# Shaping a minibinder for a CarD-like domain

The target, a CarD-like/TRCF RNAP-interacting domain-containing protein from Eubacteriales: MYIVGDFVLHSTSGVCKIEDIREENFTEQKRNYYVLHPIIDGNKSTIYVPVDTQKCPFRKLLKKVEIHQVIAESLKENIEWIDSNNIRKVTYSDILHSDNTSKIIAMIVCLHERKKAVNDNGKKFSIMDEQLLNDAEKRIHQEFSYVLSIKEQEVPEYIIGRLCKTQ

The starting binder: QKLTAKELHRLAAWFEFYGQANGSDETRERLRAKISAKFGSDFDKALEKAKKKKKDDDDDDDDDDDDDDDDDD

Here is the predicted structure of the unmutated complex.
């Protein structure tokens, strides 16, 4: 399915390279594993994923055309601010950990808008919401910057440029 | 190619609040002009509403009755 040298997005570790596929005996049975290394500087983890796992924790990176599609779709996503802190935490965390990139983009915008409104009124944006926003941005910026060959800081401008194109 | 009011609000919020952190003033103004040319006065209105939210819409926080922000912290 995947081969050595492939770049993938891991659910918690970000963009990784498949460095090897090899047999290991971690559980007293020999199994074949993908050996993943995150590409982000300072992350020296090695991640082992069984080749025959039923729930794969990584996926192919989006292609450029698919990135453009999910950006356009993000305007149509129905992500609204949720007033209840408990419901918001669960709902937005589920979106963050999903593979639904267009919803994650829409959530980022919703959180930014709320953060500015709260800060402008002299109130504190909650630590929970700030962490959700940072994690969501990190996930989007890392994948998009890698695939599009741009700097991570250029991703927001790229997104709005694409949003202004219809079709 | 026409956006709904909600979609247009989201685009205006993106421009005003998210993109601003990462662009130069020149790049941001060029982008604003491009968006305004494409979507016309509807975008200009949405952008003005987003800017006014900084001043006027804070009282909606006081109207939220099931969200107990003093106890969450």
């Amino acid at each position: 399915m995947y081969i050595v040298g492939d770049f993938v997005l891991h659910s918690t570790s970000g963009v990784c390279k498949i460095e090897d596929i090899r047999e290991e005996n971690f559980t007293e049975q020999k199994r074949n594993y993908y050996v993943l290394h995150p590409i982000i500087d300072g992350n020296k983890s090695t991640i082992y994923v069984p080749v025959d796992t039923q729930k794969c924790p990584f996926r192919k990176l989006l292609k450029k055309v698919e990135i453009h599609q999910v950006i356009a779709e993000s305007l149509k996503e129905n992500i609204e601010w949720i007033d209840s802190n408990n419901i918001r935490k669960v709902t937005y965390s589920d979106i963050l950990h999903s593979d639904n990139t267009s919803k994650i983009i829409a959530m980022i915008v919703c959180l930014h808008e709320r953060k500015k409104a709260v800060n402008d009124n002299g109130k504190k944006f909650s630590i929970m919401d700030e962490q959700l926003l940072n994690d969501a941005e990190k996930r989007i910026h890392q994948e998009f910057s890698y695939v599009l060959s741009i700097k991570e800081q250029e991703v927001p401008e790229y997104i709005i440029g694409r949003l202004c194109k219809t079709q | 190619q026409k956006l709904t009011a909600k979609e247009l609000h989201r685009l205006a919020a993106w421009f005003e609040f998210y993109g601003q952190a990462n662009g130069s003033d020149e790049t941001r103004e060029r982008l604003r002009a491009k968006i305004s040319a494409k979507f016309g006065s509807d975008f200009d209105k949405a952008l003005e509403k987003a800017k006014k939210k900084k001043k006027d819409d804070d009282d909606d926080d006081d109207d939220d009755d099931d969200d107990d922000d003093d106890d969450d912290d």

Binder positions run to 73, and every higher number here is a target residue. The site is mostly helical, with a hydrophobic patch (Leu75, Val109, Ile160, Leu163) and polar neighbours (Glu113, Lys116, Glu137, His141). The binder meets it with two helices and ends in a long acidic tail.

All structures and binding changes are computed, and none is confirmed by measurement. Each design is compared with its parent, the best design so far.

## Asn22Thr, Thr27Asn, Asp58Leu

Q: How does a design with threonine in place of Asn22, asparagine in place of Thr27 and leucine in place of Asp58 rank?

A: Level with the parent in predicted binding, so the parent stays. Positions 22 and 27 let go of Pro156 and Glu157, suggesting that those contacts contribute little. The tail's Leu58 only grazes the target.

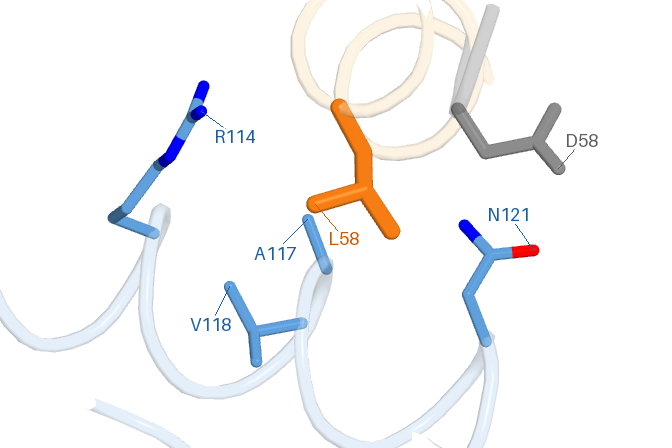
Leucine in place of Asp58 near target Arg114 and Asn121, with the old side chain gray, the new orange and target residues blue. In every panel, a dashed line is a polar contact in that particular model; a bond that most other predictions lack is treated as absent in the text.

## Tyr18His, Phe39Leu, Lys54Leu

Q: Are histidine in place of Tyr18, leucine in place of Phe39 and leucine in place of Lys54 harmful or helpful?

A: Harmful, by prediction, and they are dropped. No reliable pose emerges. In the parent, helix 1's Tyr18 lies against Ile108, His112, Glu137 and Pro156 and hydrogen-bonds to His141. Shorter histidine may not span that space, though the mutation is not isolated.

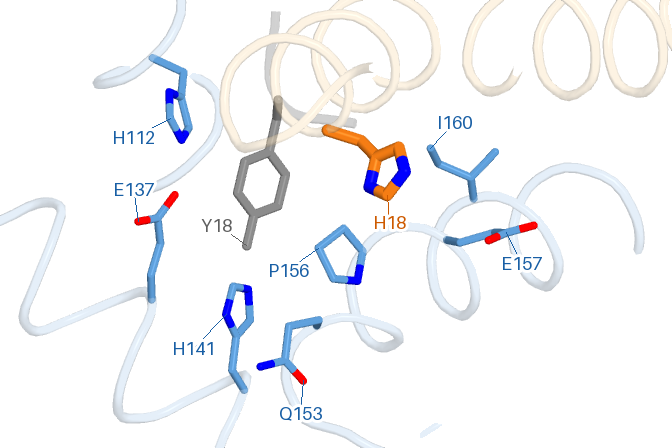
Histidine in place of Tyr18, with target His112, Glu137 and His141.

## Trp14Leu, Asn22His, Asp58Ser

Q: Do leucine in place of Trp14, histidine in place of Asn22 and serine in place of Asp58 hurt or help?

A: They help predicted binding greatly, and this becomes the parent. The pose shifts. Leu14 gives up tryptophan's contact with Ile105 and hydrogen bond to the Pro156 backbone, but keeps Val109, Ile159, Ile160 and Leu163. His22 adds a hydrogen bond to Glu137, while Ser58 has no stable partner. A smaller residue 14 may seat helix 1 better, but the credit cannot be divided.

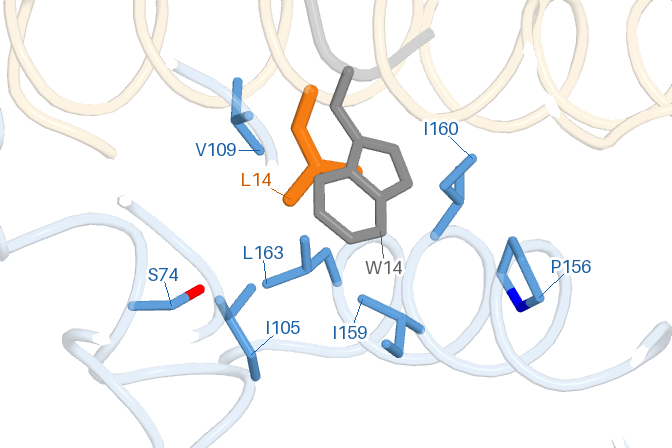
Leucine in place of Trp14 among target Val109, Ile159, Ile160 and Leu163.

## Ala13Gly, Gly19Lys, Asp56Lys

Q: Do glycine in place of Ala13, lysine in place of Gly19 and lysine in place of Asp56 cost anything?

A: Yes, much predicted binding is lost, and the parent stays. None of these positions makes firm contact, yet the pose moves, and binder Arg10 loses its hydrogen bond to the Leu75 backbone. Glycine may loosen helix 1, or Lys19 may crowd it.

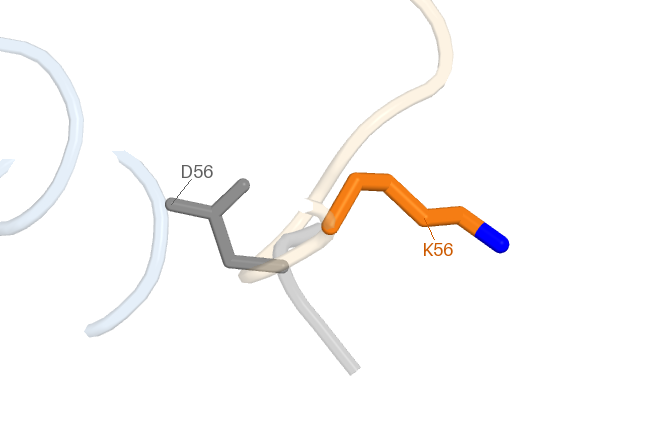
Lysine in place of Asp56, with the old binder laid onto the new pose and no target residue close enough to draw.

## Glu7Leu, Lys34His, Lys54Leu

Q: Do leucine in place of Glu7, histidine in place of Lys34 and leucine in place of Lys54 compromise binding?

A: Yes, severely in the prediction, so they are discarded. Position 7 loses Lys76, a favorable neighbour for an acid, and binder Leu3 and Leu11 leave Leu75. His34 still only brushes Cys164, while Leu54 meets Lys116. Disturbance around Leu75 is a plausible cause.

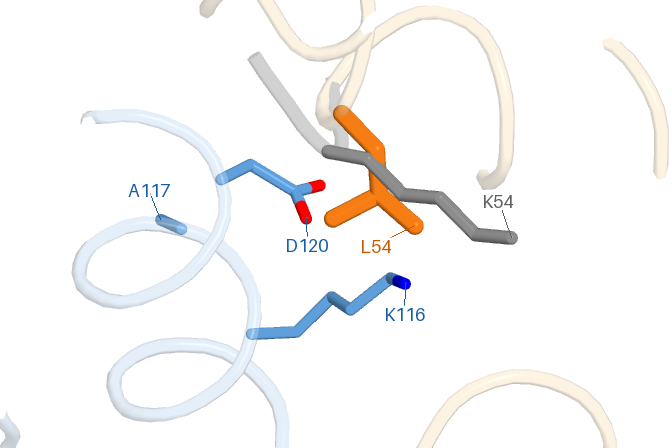
Leucine in place of Lys54 near target Lys116, Ala117 and Asp120.

## Glu16Tyr, Lys34Gln

Q: With tyrosine in place of Glu16 and glutamine in place of Lys34, is affinity gained or lost?

A: Predicted affinity is gained, and both carry forward. Glu16 has no lasting contact, whereas Tyr16 rests against Lys116, whose long carbon chain suits an aromatic ring. Gln34 remains marginal beside Cys164, making tyrosine the likelier contributor.

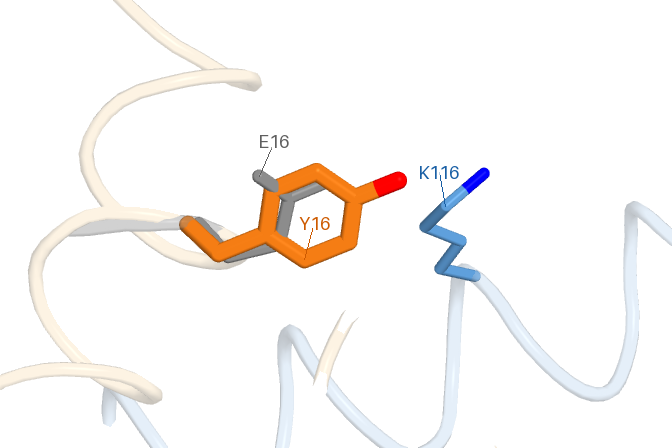
Tyrosine in place of Glu16 beside target Lys116.

## Tyr18His, Thr27Met, Lys53Met

Q: Where does a design with histidine in place of Tyr18, methionine in place of Thr27 and methionine in place of Lys53 rank?

A: Far below the parent in predicted binding, and it is set aside. Again His18 comes without a trustworthy pose, adding suspicion that tyrosine matters. Methionine also cannot form the salt bridge between Lys53 and Glu113.

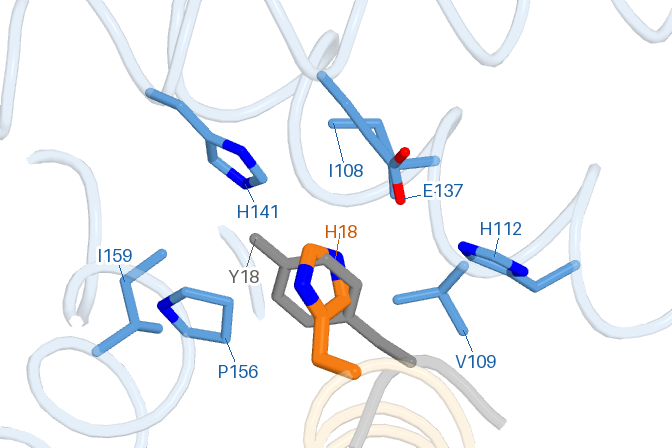
Histidine in place of Tyr18, with target Ile108, His112 and His141.

## Arg10Lys, Lys38Trp, Asp65Thr

Q: Are lysine in place of Arg10, tryptophan in place of Lys38 and threonine in place of Asp65 helpful or harmful?

A: They are predicted to be harmful, and the parent stays. Lys10 keeps arginine's hydrogen bond to the Glu77 backbone but not to Leu75. On helix 2, Trp38 loses lysine's bonds to the Cys164 and Thr166 backbones, perhaps because a rigid ring reaches them poorly. Position 65 stays unengaged.

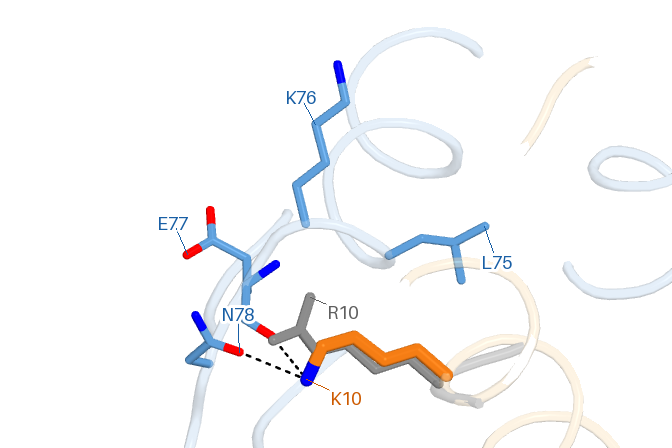
Lysine in place of Arg10 near target Leu75 and Glu77.

## Leu11Met, Tyr16Phe

Q: Do methionine in place of Leu11 and phenylalanine in place of Tyr16 help or hurt?

A: Neither, by prediction, and neither is kept. Met11 retains Leu75 and Leu163, and Phe16 retains Lys116, suggesting that the tyrosine hydroxyl is dispensable.

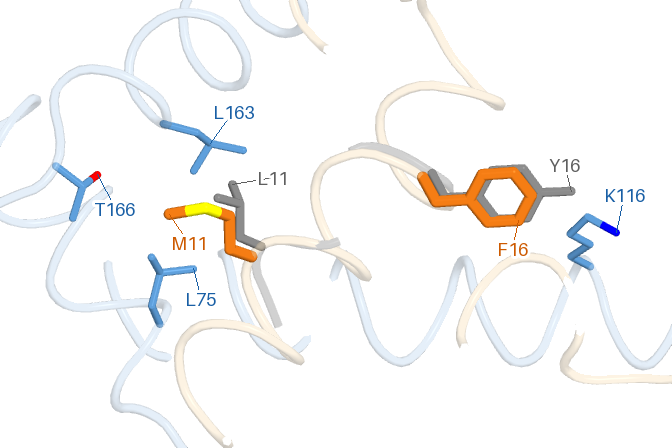
Methionine in place of Leu11 and phenylalanine in place of Tyr16, with target Leu75, Lys116 and Leu163.

## Leu14Met, Asp56Lys

Q: Is there a cost to methionine in place of Leu14 and lysine in place of Asp56?

A: No, predicted binding holds, and the parent stays. Flexible, nonpolar Met14 covers Val109, Ile160 and Leu163, though not Ile159. Lys56 finds no partner and seems an unlikely cause of the earlier loss it accompanied.

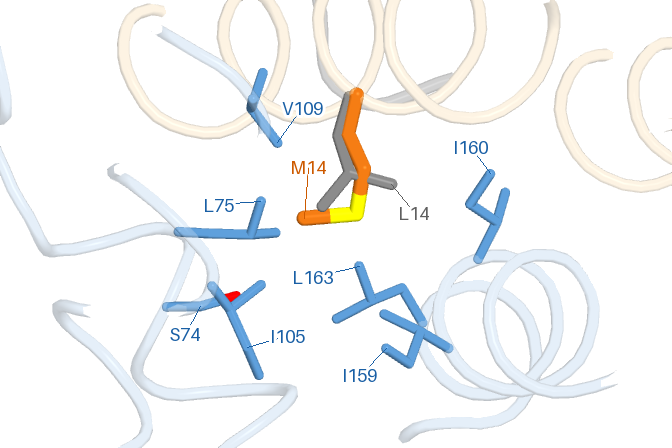
Methionine in place of Leu14 among target Val109, Ile160 and Leu163.

## Lys38Arg, Asp61Lys

Q: Do arginine in place of Lys38 and lysine in place of Asp61 compromise binding?

A: No, modelled binding is intact, and the parent stays. Arg38 only skims Cys164 through Thr166, so lysine's backbone bonds there appear nonessential. Position 61 remains free.

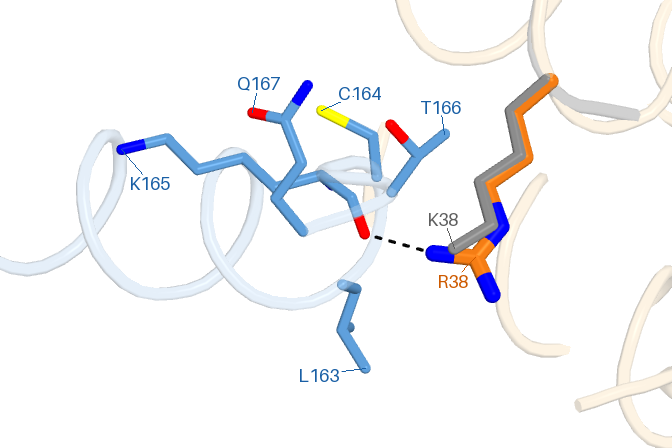
Arginine in place of Lys38 near target Cys164, Lys165 and Thr166.

## Ala13Arg, Gly23Leu, Lys38Arg

Q: With arginine in place of Ala13, leucine in place of Gly23 and arginine in place of Lys38, does affinity rise or fall?

A: Predicted affinity rises, giving a new parent. Arg13 lies along Val109 and forms a salt bridge with Glu113. Leu23, in the loop between the helices, reaches Pro156 and Glu157, which glycine does not. Arg38 now hydrogen-bonds to the Lys165 backbone. No single mutation can claim the gain.

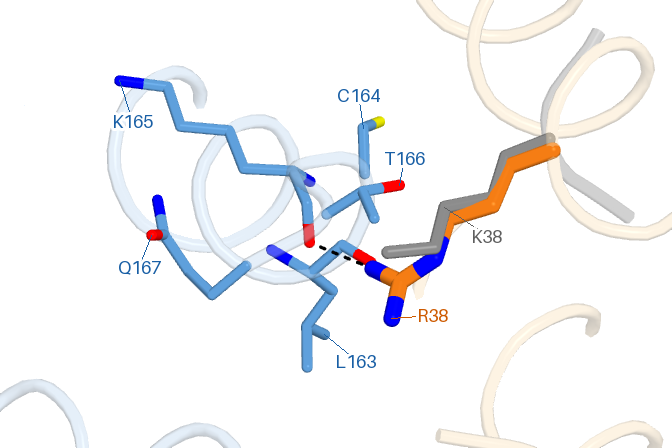
Arginine in place of Lys38 near target Cys164, Lys165 and Thr166.

## Phe17Ile, Leu23Lys, Asp60Tyr

Q: How does a design with isoleucine in place of Phe17, lysine in place of Leu23 and tyrosine in place of Asp60 compare?

A: Its predicted binding is far below the parent's, so it is dropped. Ile17 keeps His112 and Glu113 but loses the ring's contact with Lys116. Lys23 leaves Pro156 and Glu157. The tail's Tyr60 finds a separate patch around Trp81 and Phe125, which apparently fails to compensate.

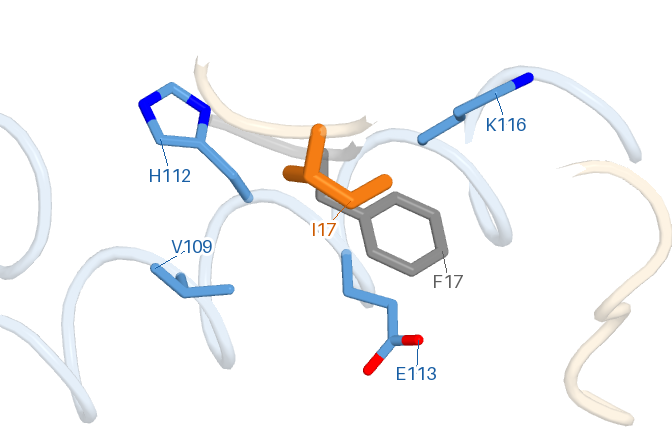
Isoleucine in place of Phe17 near target His112, Glu113 and Lys116.

## Arg13Ala, Asp61Gln

Q: Are alanine in place of Arg13 and glutamine in place of Asp61 harmful or helpful?

A: They are predicted to be roughly neutral, and the parent stays. The Glu113 salt bridge disappears and Gln61 adds no contact, so that bridge probably does not explain the earlier gain.

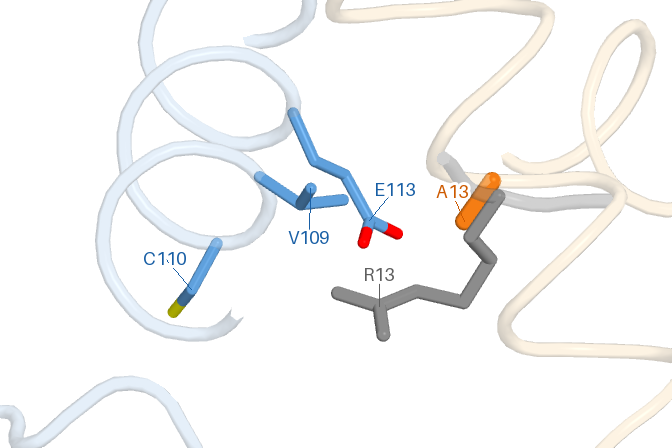
Alanine in place of Arg13 near target Val109 and Glu113.

## Leu3Pro, Arg10Lys, Leu11Tyr

Q: Do proline in place of Leu3, lysine in place of Arg10 and tyrosine in place of Leu11 hurt or help?

A: Neither, in the prediction, and the parent stays. Pro3 releases Leu75, and Lys10 loses one backbone bond but bonds to Asn78. Tyr11 keeps Leu75 and Leu163 and adds hydrogen bonds to the Ile160 and Cys164 backbones. Gains may offset losses.

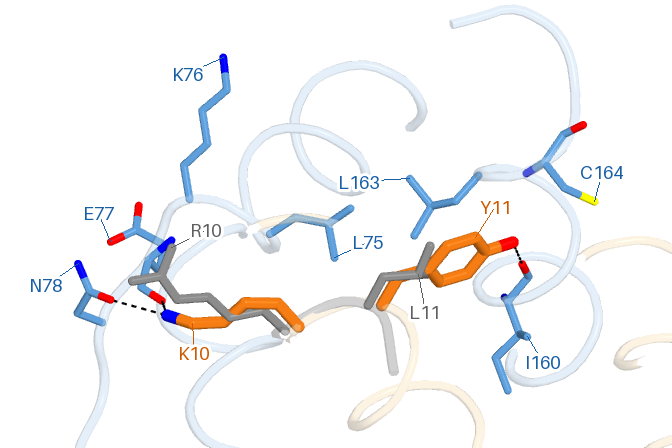
Lysine in place of Arg10 and tyrosine in place of Leu11, with target Leu75, Asn78 and Ile160.

## Arg10Met, Leu23Glu

Q: Do methionine in place of Arg10 and glutamate in place of Leu23 cost anything?

A: No cost is predicted, and the parent stays. Met10 trades backbone hydrogen bonds for nonpolar contact with Ala106 and Val109, keeping Leu75. Glu23 loses Pro156 but bonds to the Glu157 backbone, perhaps offsetting their like charges.

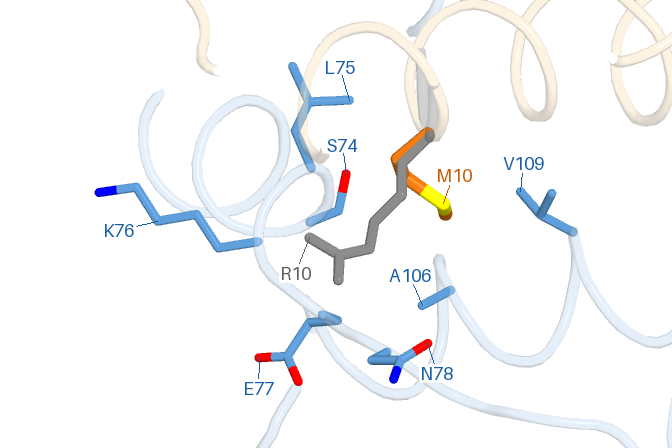
Methionine in place of Arg10 near target Leu75, Ala106 and Val109.

## What the target wants

The best design overall: QKLTAKELHRLARLFYFYGQAHLSDETRERLRAQISARFGSDFDKALEKAKKKKKDDSDDDDDDDDDDDDDDD

It carries Arg13, Leu14, Tyr16, His22, Leu23, Gln34, Arg38 and Ser58, and is predicted to bind far better than the start, with a confident interface.

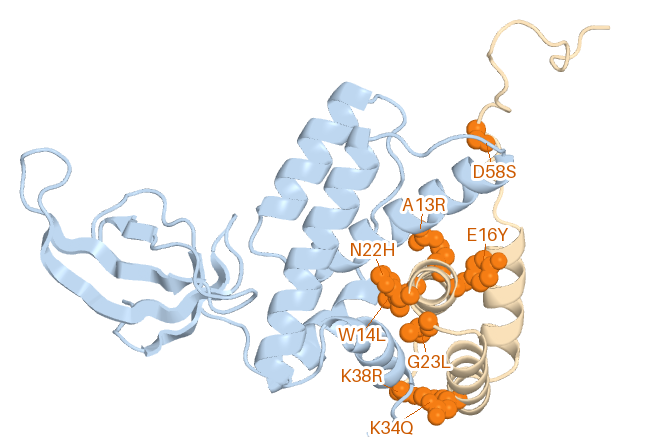
The final complex, with the target pale blue, the binder pale orange and side chains that differ from the start as orange spheres.

The predictions favor an interface carried by helix 1. They favor leucine or methionine at 14 against Val109, Ile160 and Leu163, and a hydrophobic residue at 11 beside Leu75. They also favor aromatic rings at 16 and 17 against Lys116, Tyr18 bonded to His141, and His22 bonded to Glu137. Position 10 accepts several long side chains, position 38 takes lysine or arginine, and new tail contacts show no clear benefit.

Histidine at 18 is the clearest thing to avoid. Leu7, Gly13, Ile17, Lys19, Lys23 and Trp38 also appear only in designs predicted to bind worse, though always alongside other mutations.